Scientist: A lone tyrosine sits on a helix in the binding site of our target, a BolA family transcriptional regulator from Erythrobacter. The binder is an antibody Fv, numbered sequentially along each chain.

Target: MPMSAREIEDAILAALPGAVVELTDLAGDDDHWAAKVTAPQFAGLSRVAQHKLVYNALGGRMGGVLHALQVTTAVPT

Starting design: VH: QVQLVQSGAEVKKPGSSVKVSCKASGGSFKYIVISWVRQAPGQGLEWMGGIIPRLGTANYAQKFQGRVTITADESTSTAYMELSSLRSEDTAVYYCARRPLGFHLAGKDVWGKGTTVTVSS VL: QSVLTQPPSVSAAPGQKVTISCSGSSSKMDDTAVSWYQQLPGTAPKLLIYDEDERASGIPDRFSGSKSGTSATLGITGLQTGDEADYYCGTTDLSKETVMVFGGGTKLTVL

The predicted pose of the binder on its target:
Amino acid sequence: MPMSAREIEDAILAALPGAVVELTDLAGDDDHWAAKVTAPQFAGLSRVAQHKLVYNALGGRMGGVLHALQVTTAVPT
Amino acid sequence: QVQLVQSGAEVKKPGSSVKVSCKASGGSFKYIVISWVRQAPGQGLEWMGGIIPRLGTANYAQKFQGRVTITADESTSTAYMELSSLRSEDTAVYYCARRPLGFHLAGKDVWGKGTTVTVSS
Amino acid sequence: QSVLTQPPSVSAAPGQKVTISCSGSSSKMDDTAVSWYQQLPGTAPKLLIYDEDERASGIPDRFSGSKSGTSATLGITGLQTGDEADYYCGTTDLSKETVMVFGGGTKLTVL
């Protein structure tokens, strides 16, 4: 079973306390997601490092029960 | 194993168009990006454009904007690149490449063997 | 125009180490992921390194990558004659994942 939007959001929030997560179902298939993640932990990190924090929060579930996740990162203003 | 099978070599006259196909053998077009990269003789790699087949989202290098069209058909697992108004400097090997959507899976990219397009009068 | 700069050629003896640099402007490097590709003569490119420092599947650990500021580096240790090839850095735009840019390429000669 693919990860639900709630499960994706919960995993990100557990790893990045204080983050704001906005999920969009890109294909309308509950299996093709875009995540906009705003988190204070991103400050001072390169864009790739910010993305790695998000993917690491999913703990290797990418490619298994989560097939596609496009990520946009931002530092809180 | 996923392989990308490209259409055969083409010889074209200036001013014509060419359409190169790229079929995934043993895989699907879900959750991927297809890129088109060309290489003129003795030259480096040049990105032309790419597409996310599931979304239909295509982007093109500015140099080719207006001359290149990239499409994909999920039902046949085939991507296409069409280049119009051909010139002799478009003579090159045209590669398609497939990588997972999202950078976490980029380590599993696959390249086609290339399609030689020769433009001569 | 030329967004990513690589040296045109490098050379070293078998068993030695070589590094290949790739540099660009901060506007071209800060929001991209850097990858490295090997192209053996007459073949399609092959991914070596992605996300700046991660080895692709099946790539031996004598290949390594790093990025500092607007410069990325491919390192190859224990050089073998089979490593003689063209090497390209490439960037993938993290906001438009279809968009890529390649460096001009570096010819490695193993003498």

How do they meet?

Colleague: The structures and outcomes I describe are computed predictions, plausible but never measured. That tyrosine, target Tyr55, lies against VH Phe103 and His104. VL meets Arg47, Val48, His51 and Lys52 on the same helix, while VH Tyr31, Arg54 and Leu55 cover the target loop from Leu26 to His32.

Scientist: Up, down, or flat: predicted binding after VL E52D and E54D?

Colleague: Up, so this becomes the running best. Both CDR-L2 side chains shorten but keep their charge. VL Asp52 still rests on target Val48, and VL Asp54 keeps the salt bridge to target Lys52, so the contacts don't explain the gain.

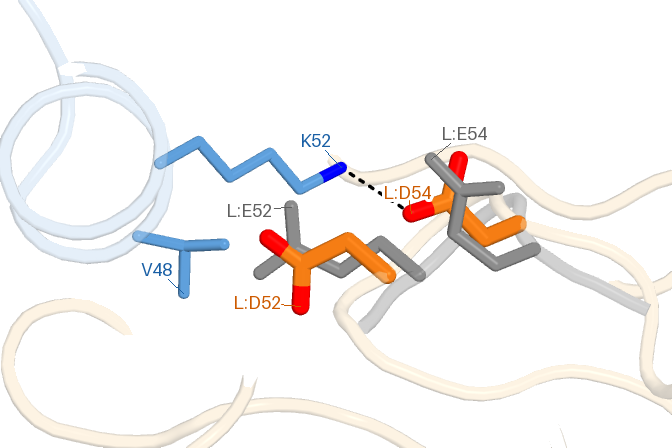
VL E52D and E54D beside target Val48 and Lys52, with old side chains gray, new ones orange and target residues blue. Here and below, any dashes link polar atoms that lie close in one sampled model; the description keeps to bonds found in a majority of the models.

Scientist: Hypothetically, would VH F103Y with VL E97P make binding worse or better?

Colleague: Neither, by prediction, and the running best stays. In CDR-H3, the tyrosine keeps the ring's contact with target Tyr55 and adds Lys52. In CDR-L3, the glutamate only grazes target Tyr55 and Gln70, and proline grazes just Gln70.

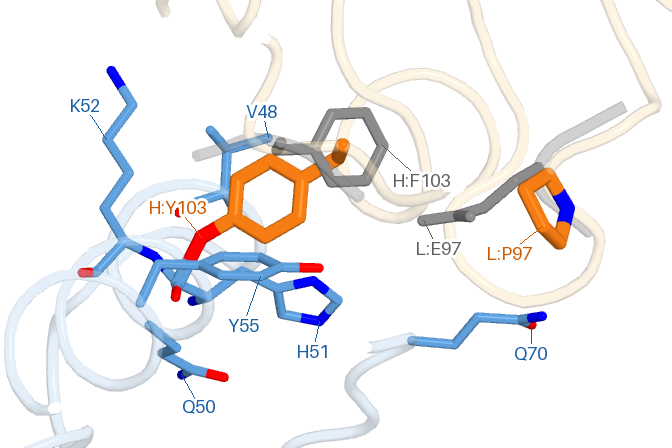
VH F103Y and VL E97P with target Lys52, Tyr55 and Gln70.

Scientist: How does VH F103W with VL T32S stack up against the running best?

Colleague: Ahead in predicted binding, and both carry forward. Where phenylalanine lies on target Tyr55, the larger tryptophan reaches Met62 and Gly63, perhaps burying more surface. VL position 32 skims target Val48 either way, and VL Asp31 loses its salt bridge to target Arg47. This step isolates neither substitution.

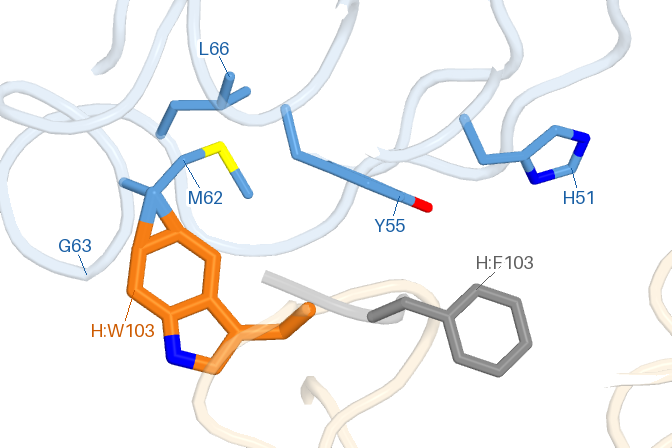
VH F103W with target Tyr55, Met62 and Gly63.

Scientist: Say we engineer in VL D93P and E97P. Gain, loss, or no real change?

Colleague: A predicted loss, so neither stays. VL position 93 has no lasting target contact either way, while VL Pro97 largely gives up the glutamate's packing on target Gln70. Contacts form elsewhere, but VH Tyr31 loses its hydrogen bond to target His67. The prolines may constrain CDR-L3 unfavorably.

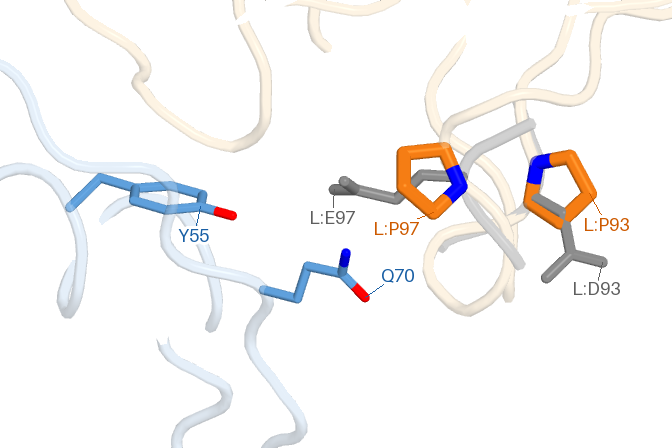
VL D93P and E97P with target Tyr55 and Gln70.

Scientist: Up, down, or flat after VH G102Y and VL D52F?

Colleague: Far down in modelled binding, and both are dropped. The VH Gly102 backbone hydrogen-bonds to target Tyr55, whereas tyrosine merely brushes Tyr55 and Leu69. Glycine may allow a backbone shape that bulkier residues resist. VL Phe52 still meets target Val48, but removes a negative charge near a basic helix.

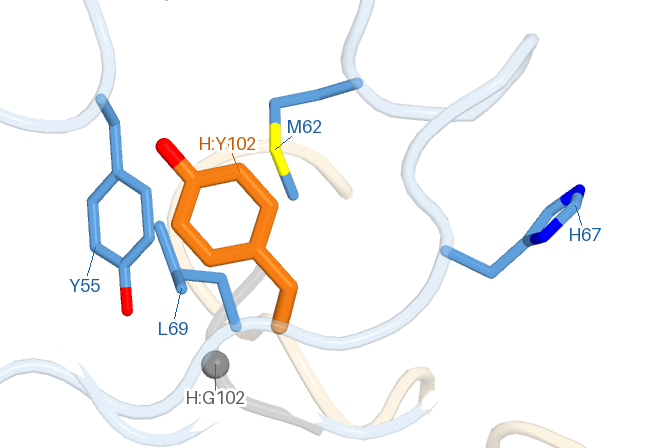
VH G102Y with target Tyr55 and Leu69.

Scientist: Would VH Y31T with L101F make binding worse or better?

Colleague: Neither, as computed, so the running best stands. In CDR-H1, threonine touches target His67 but lacks the tyrosine's hydrogen bonds to target Asp31 and His67. VH Phe101 adds target Leu26 and His32 to the leucine's Ala68 and Gln70. A gain there may offset a loss in CDR-H1.

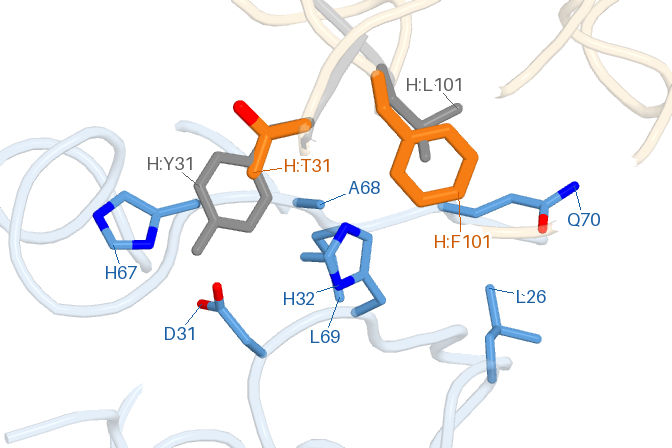
VH Y31T and L101F with target Leu26, Asp31, His32, His67 and Gln70.

Scientist: How does VH L101M with H104N compare?

Colleague: Ahead in predicted binding, making it the running best. Flexible methionine keeps target Ala68 and Gln70 and also reaches His32, spanning strand and loop. VH Asn104 gives up the histidine's contact with target Tyr55, and VL Asp31 regains its salt bridge to target Arg47. Either substitution could be responsible.

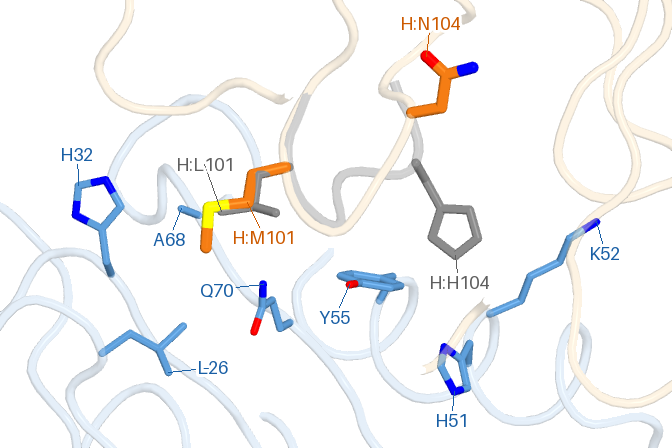
VH L101M and H104N with target His32, Tyr55, Ala68 and Gln70.

Scientist: Say we put in VH M101L and W103F. Gain, loss, or no real change?

Colleague: A computed loss, so neither is kept. Leucine lets go of target His32. The tryptophan now covers target Tyr55 and Met62, while phenylalanine covers only Tyr55. Reach seems to matter at one or both positions.

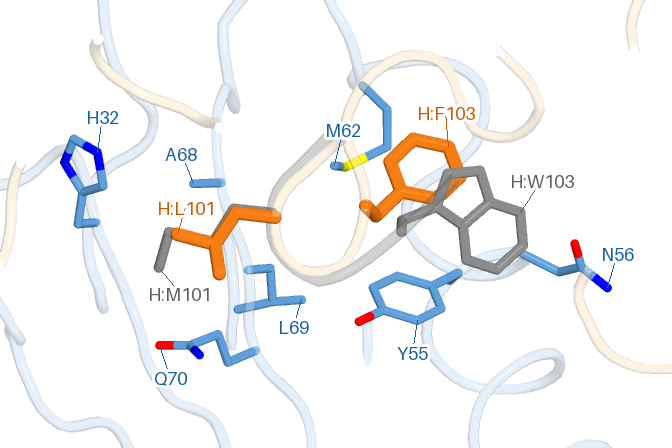
VH M101L and W103F with target His32, Tyr55, Met62 and Gln70.

Scientist: Up, down, or flat after VL D51N and L94F?

Colleague: Down, by prediction, and the pair is set aside. Neutral VL Asn51 keeps the backbone hydrogen bond to target Lys52 but no longer nestles against it, perhaps for lack of charge attraction. VL Phe94 meets target Arg47, Val48 and His51, as leucine does. VH Tyr31 also loses its hydrogen bond to target His67.

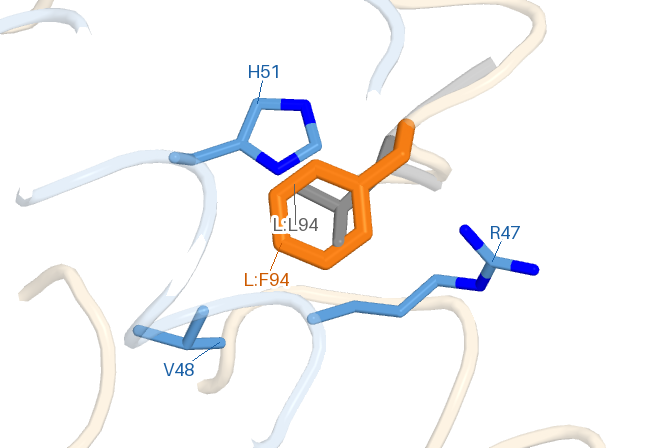
VL L94F with target Arg47, Val48 and His51.

Scientist: Hypothetically, is binding worse or better with VH Y31N and W103M?

Colleague: Worse in the model, so the running best holds. Asparagine touches only target His67, without the tyrosine's hydrogen bonds. Methionine keeps target Tyr55 but misses Met62. Both replace broad rings with smaller side chains, which probably cover less surface.

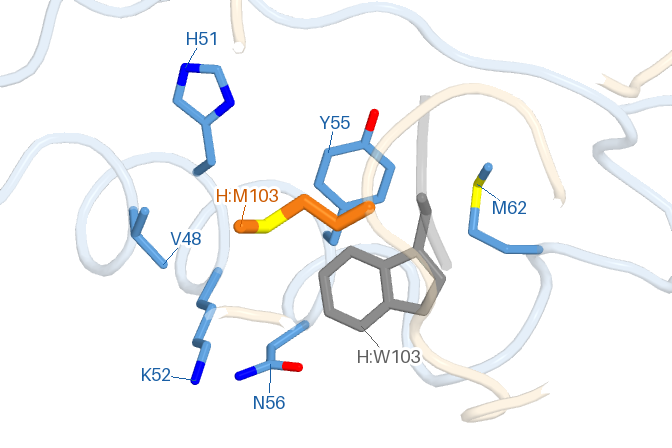
VH W103M with target Tyr55 and Met62.

Scientist: How does VH G102M with VL S32M stack up?

Colleague: Behind in predicted binding, and it goes no further. Like tyrosine, methionine at VH 102 loses the backbone hydrogen bond to target Tyr55 and gets little contact in return, which supports the case for glycine. VL Met32 only skims target Val48, as serine does.

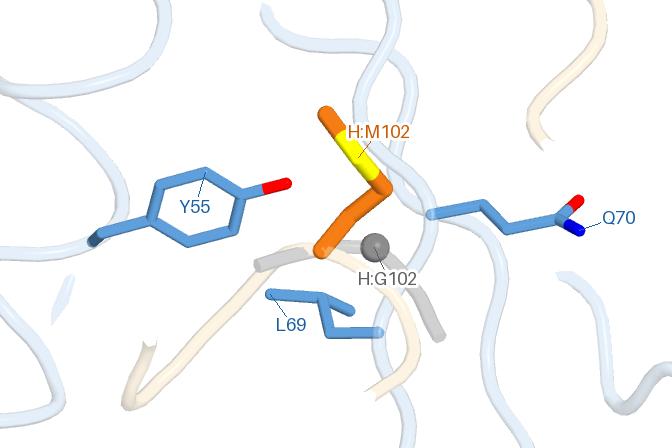
VH G102M with target Tyr55, Leu69 and Gln70.

Scientist: Say we introduce VH Y31S and VL D52F. Gain, loss, or no real change?

Colleague: A large predicted loss, and both are discarded. Serine hydrogen-bonds to target His32 but abandons target Asp31 and His67. VL Phe52 stays on target Val48, yet the backbone hydrogen bonds from VL Asp51 to target Lys52 and from VH Gly102 to target Tyr55 disappear, suggesting a wider shift.

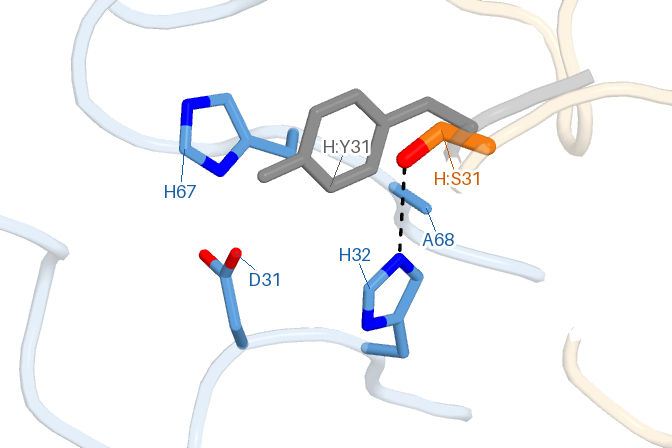
VH Y31S with target Asp31, His32 and His67.

Scientist: Up, down, or flat after VH R54K and VL L94Y?

Colleague: Sharply down, as modelled, so neither stays. In CDR-H2, lysine keeps target Ala27 and His32 but loses the salt bridge to Asp29, which may need arginine's longer, forked side chain. VL Tyr94 keeps target Val48 and His51 but loses Arg47. CDR-H3 also sheds contacts with target His32 and Tyr55.

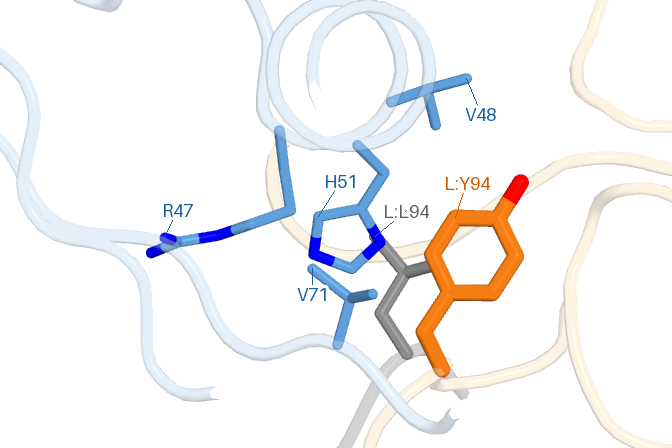
VL L94Y with target Arg47, Val48 and His51.

Scientist: Would VH K30R with R54N make binding worse or better?

Colleague: Worse, by prediction, leaving the running best unchanged. VH Arg30 trades the lysine's backbone hydrogen bond to target His32 for a salt bridge to Asp29. VH Asn54 hydrogen-bonds to target His32 but loses Ala27 and Asp29. Moving the salt bridge apparently doesn't compensate.

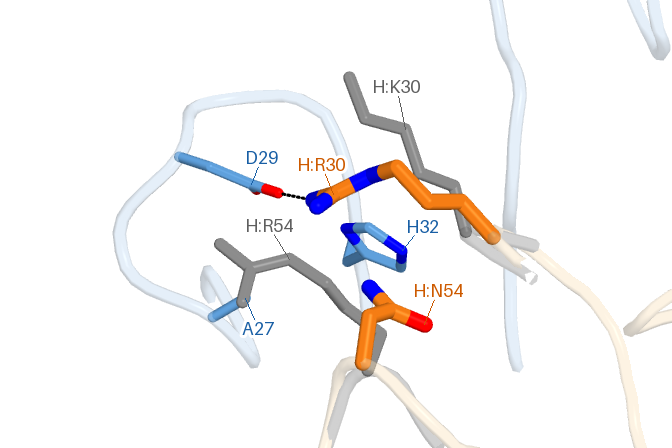
VH K30R and R54N with target Ala27, Asp29 and His32.

Scientist: How does VL A33Y with D52L compare with the running best?

Colleague: Far behind in computed binding, and it isn't adopted. Where alanine hardly reaches target Val48, tyrosine presses against it and hydrogen-bonds to His51. But VL Leu52 leaves target Val48 and, despite new contacts elsewhere, the binder loses hydrogen bonds to target Tyr55 and His67 and the salt bridge to Arg47.

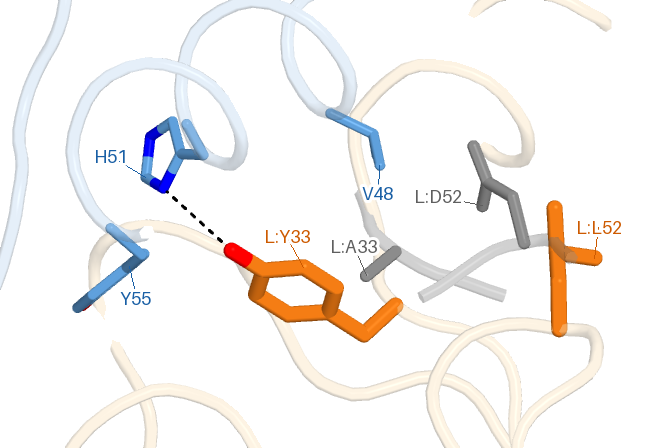
VL A33Y and D52L with target Val48, His51 and Tyr55.

Scientist: Say we engineer in VL D52G and L94F. Gain, loss, or no real change?

Colleague: A large predicted loss, so neither carries forward. Glycine gives up target Val48, phenylalanine keeps the leucine's partners, and VH Gly102 loses its hydrogen bond to target Tyr55. Every step that removes the acid at VL 52 fares far worse, suggesting its charge matters, though each includes another substitution.

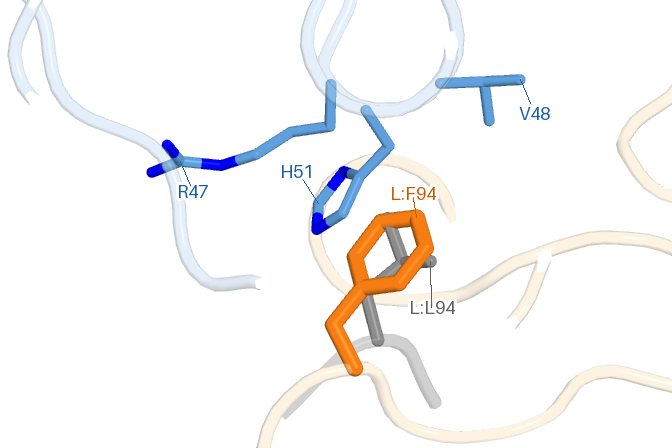
VL L94F with target Arg47, Val48 and His51.

Scientist: Which design comes out best overall?

Colleague: The one carrying VH L101M, F103W and H104N with VL T32S, E52D and E54D. Its predicted binding is far better than the starting design's, with moderate confidence in the modelled interface.

Final design: VH: QVQLVQSGAEVKKPGSSVKVSCKASGGSFKYIVISWVRQAPGQGLEWMGGIIPRLGTANYAQKFQGRVTITADESTSTAYMELSSLRSEDTAVYYCARRPMGWNLAGKDVWGKGTTVTVSS VL: QSVLTQPPSVSAAPGQKVTISCSGSSSKMDDSAVSWYQQLPGTAPKLLIYDDDDRASGIPDRFSGSKSGTSATLGITGLQTGDEADYYCGTTDLSKETVMVFGGGTKLTVL

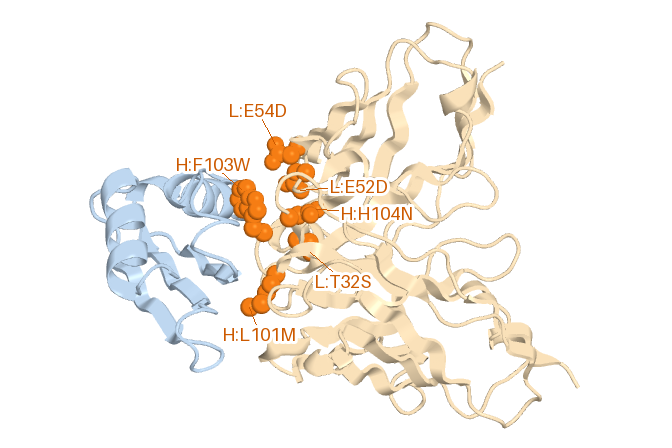
The whole final complex, with the target pale blue, the binder pale orange and side chains that differ from the start as orange spheres.

Scientist: So what does this target want from a binder?

Colleague: The substitutions come in pairs, so individual preferences are inferences. Along the target's basic helix, the predictions favor acidic VL residues: Asp31 facing Arg47, Asp52 against Val48, and Asp51, Asp53 and Asp54 around Lys52. Leucine suits VL 94 beside them.

In VH, they favor a long nonpolar side chain such as Met101 between target His32 and Gln70, Gly102 for its backbone hydrogen bond to target Tyr55, and a broad Trp103 reaching target Met62. At the target's acidic loop, they favor VH Arg54 paired with Asp29, and VH Tyr31 hydrogen-bonding to target Asp31 and nearby His67.

They argue against removing the charge at VL 52, adding bulk at VH 102, putting aromatic rings at VL 94 or prolines at both VL 93 and 97, and shrinking VH 31, 54 or 103 without making up the lost contact.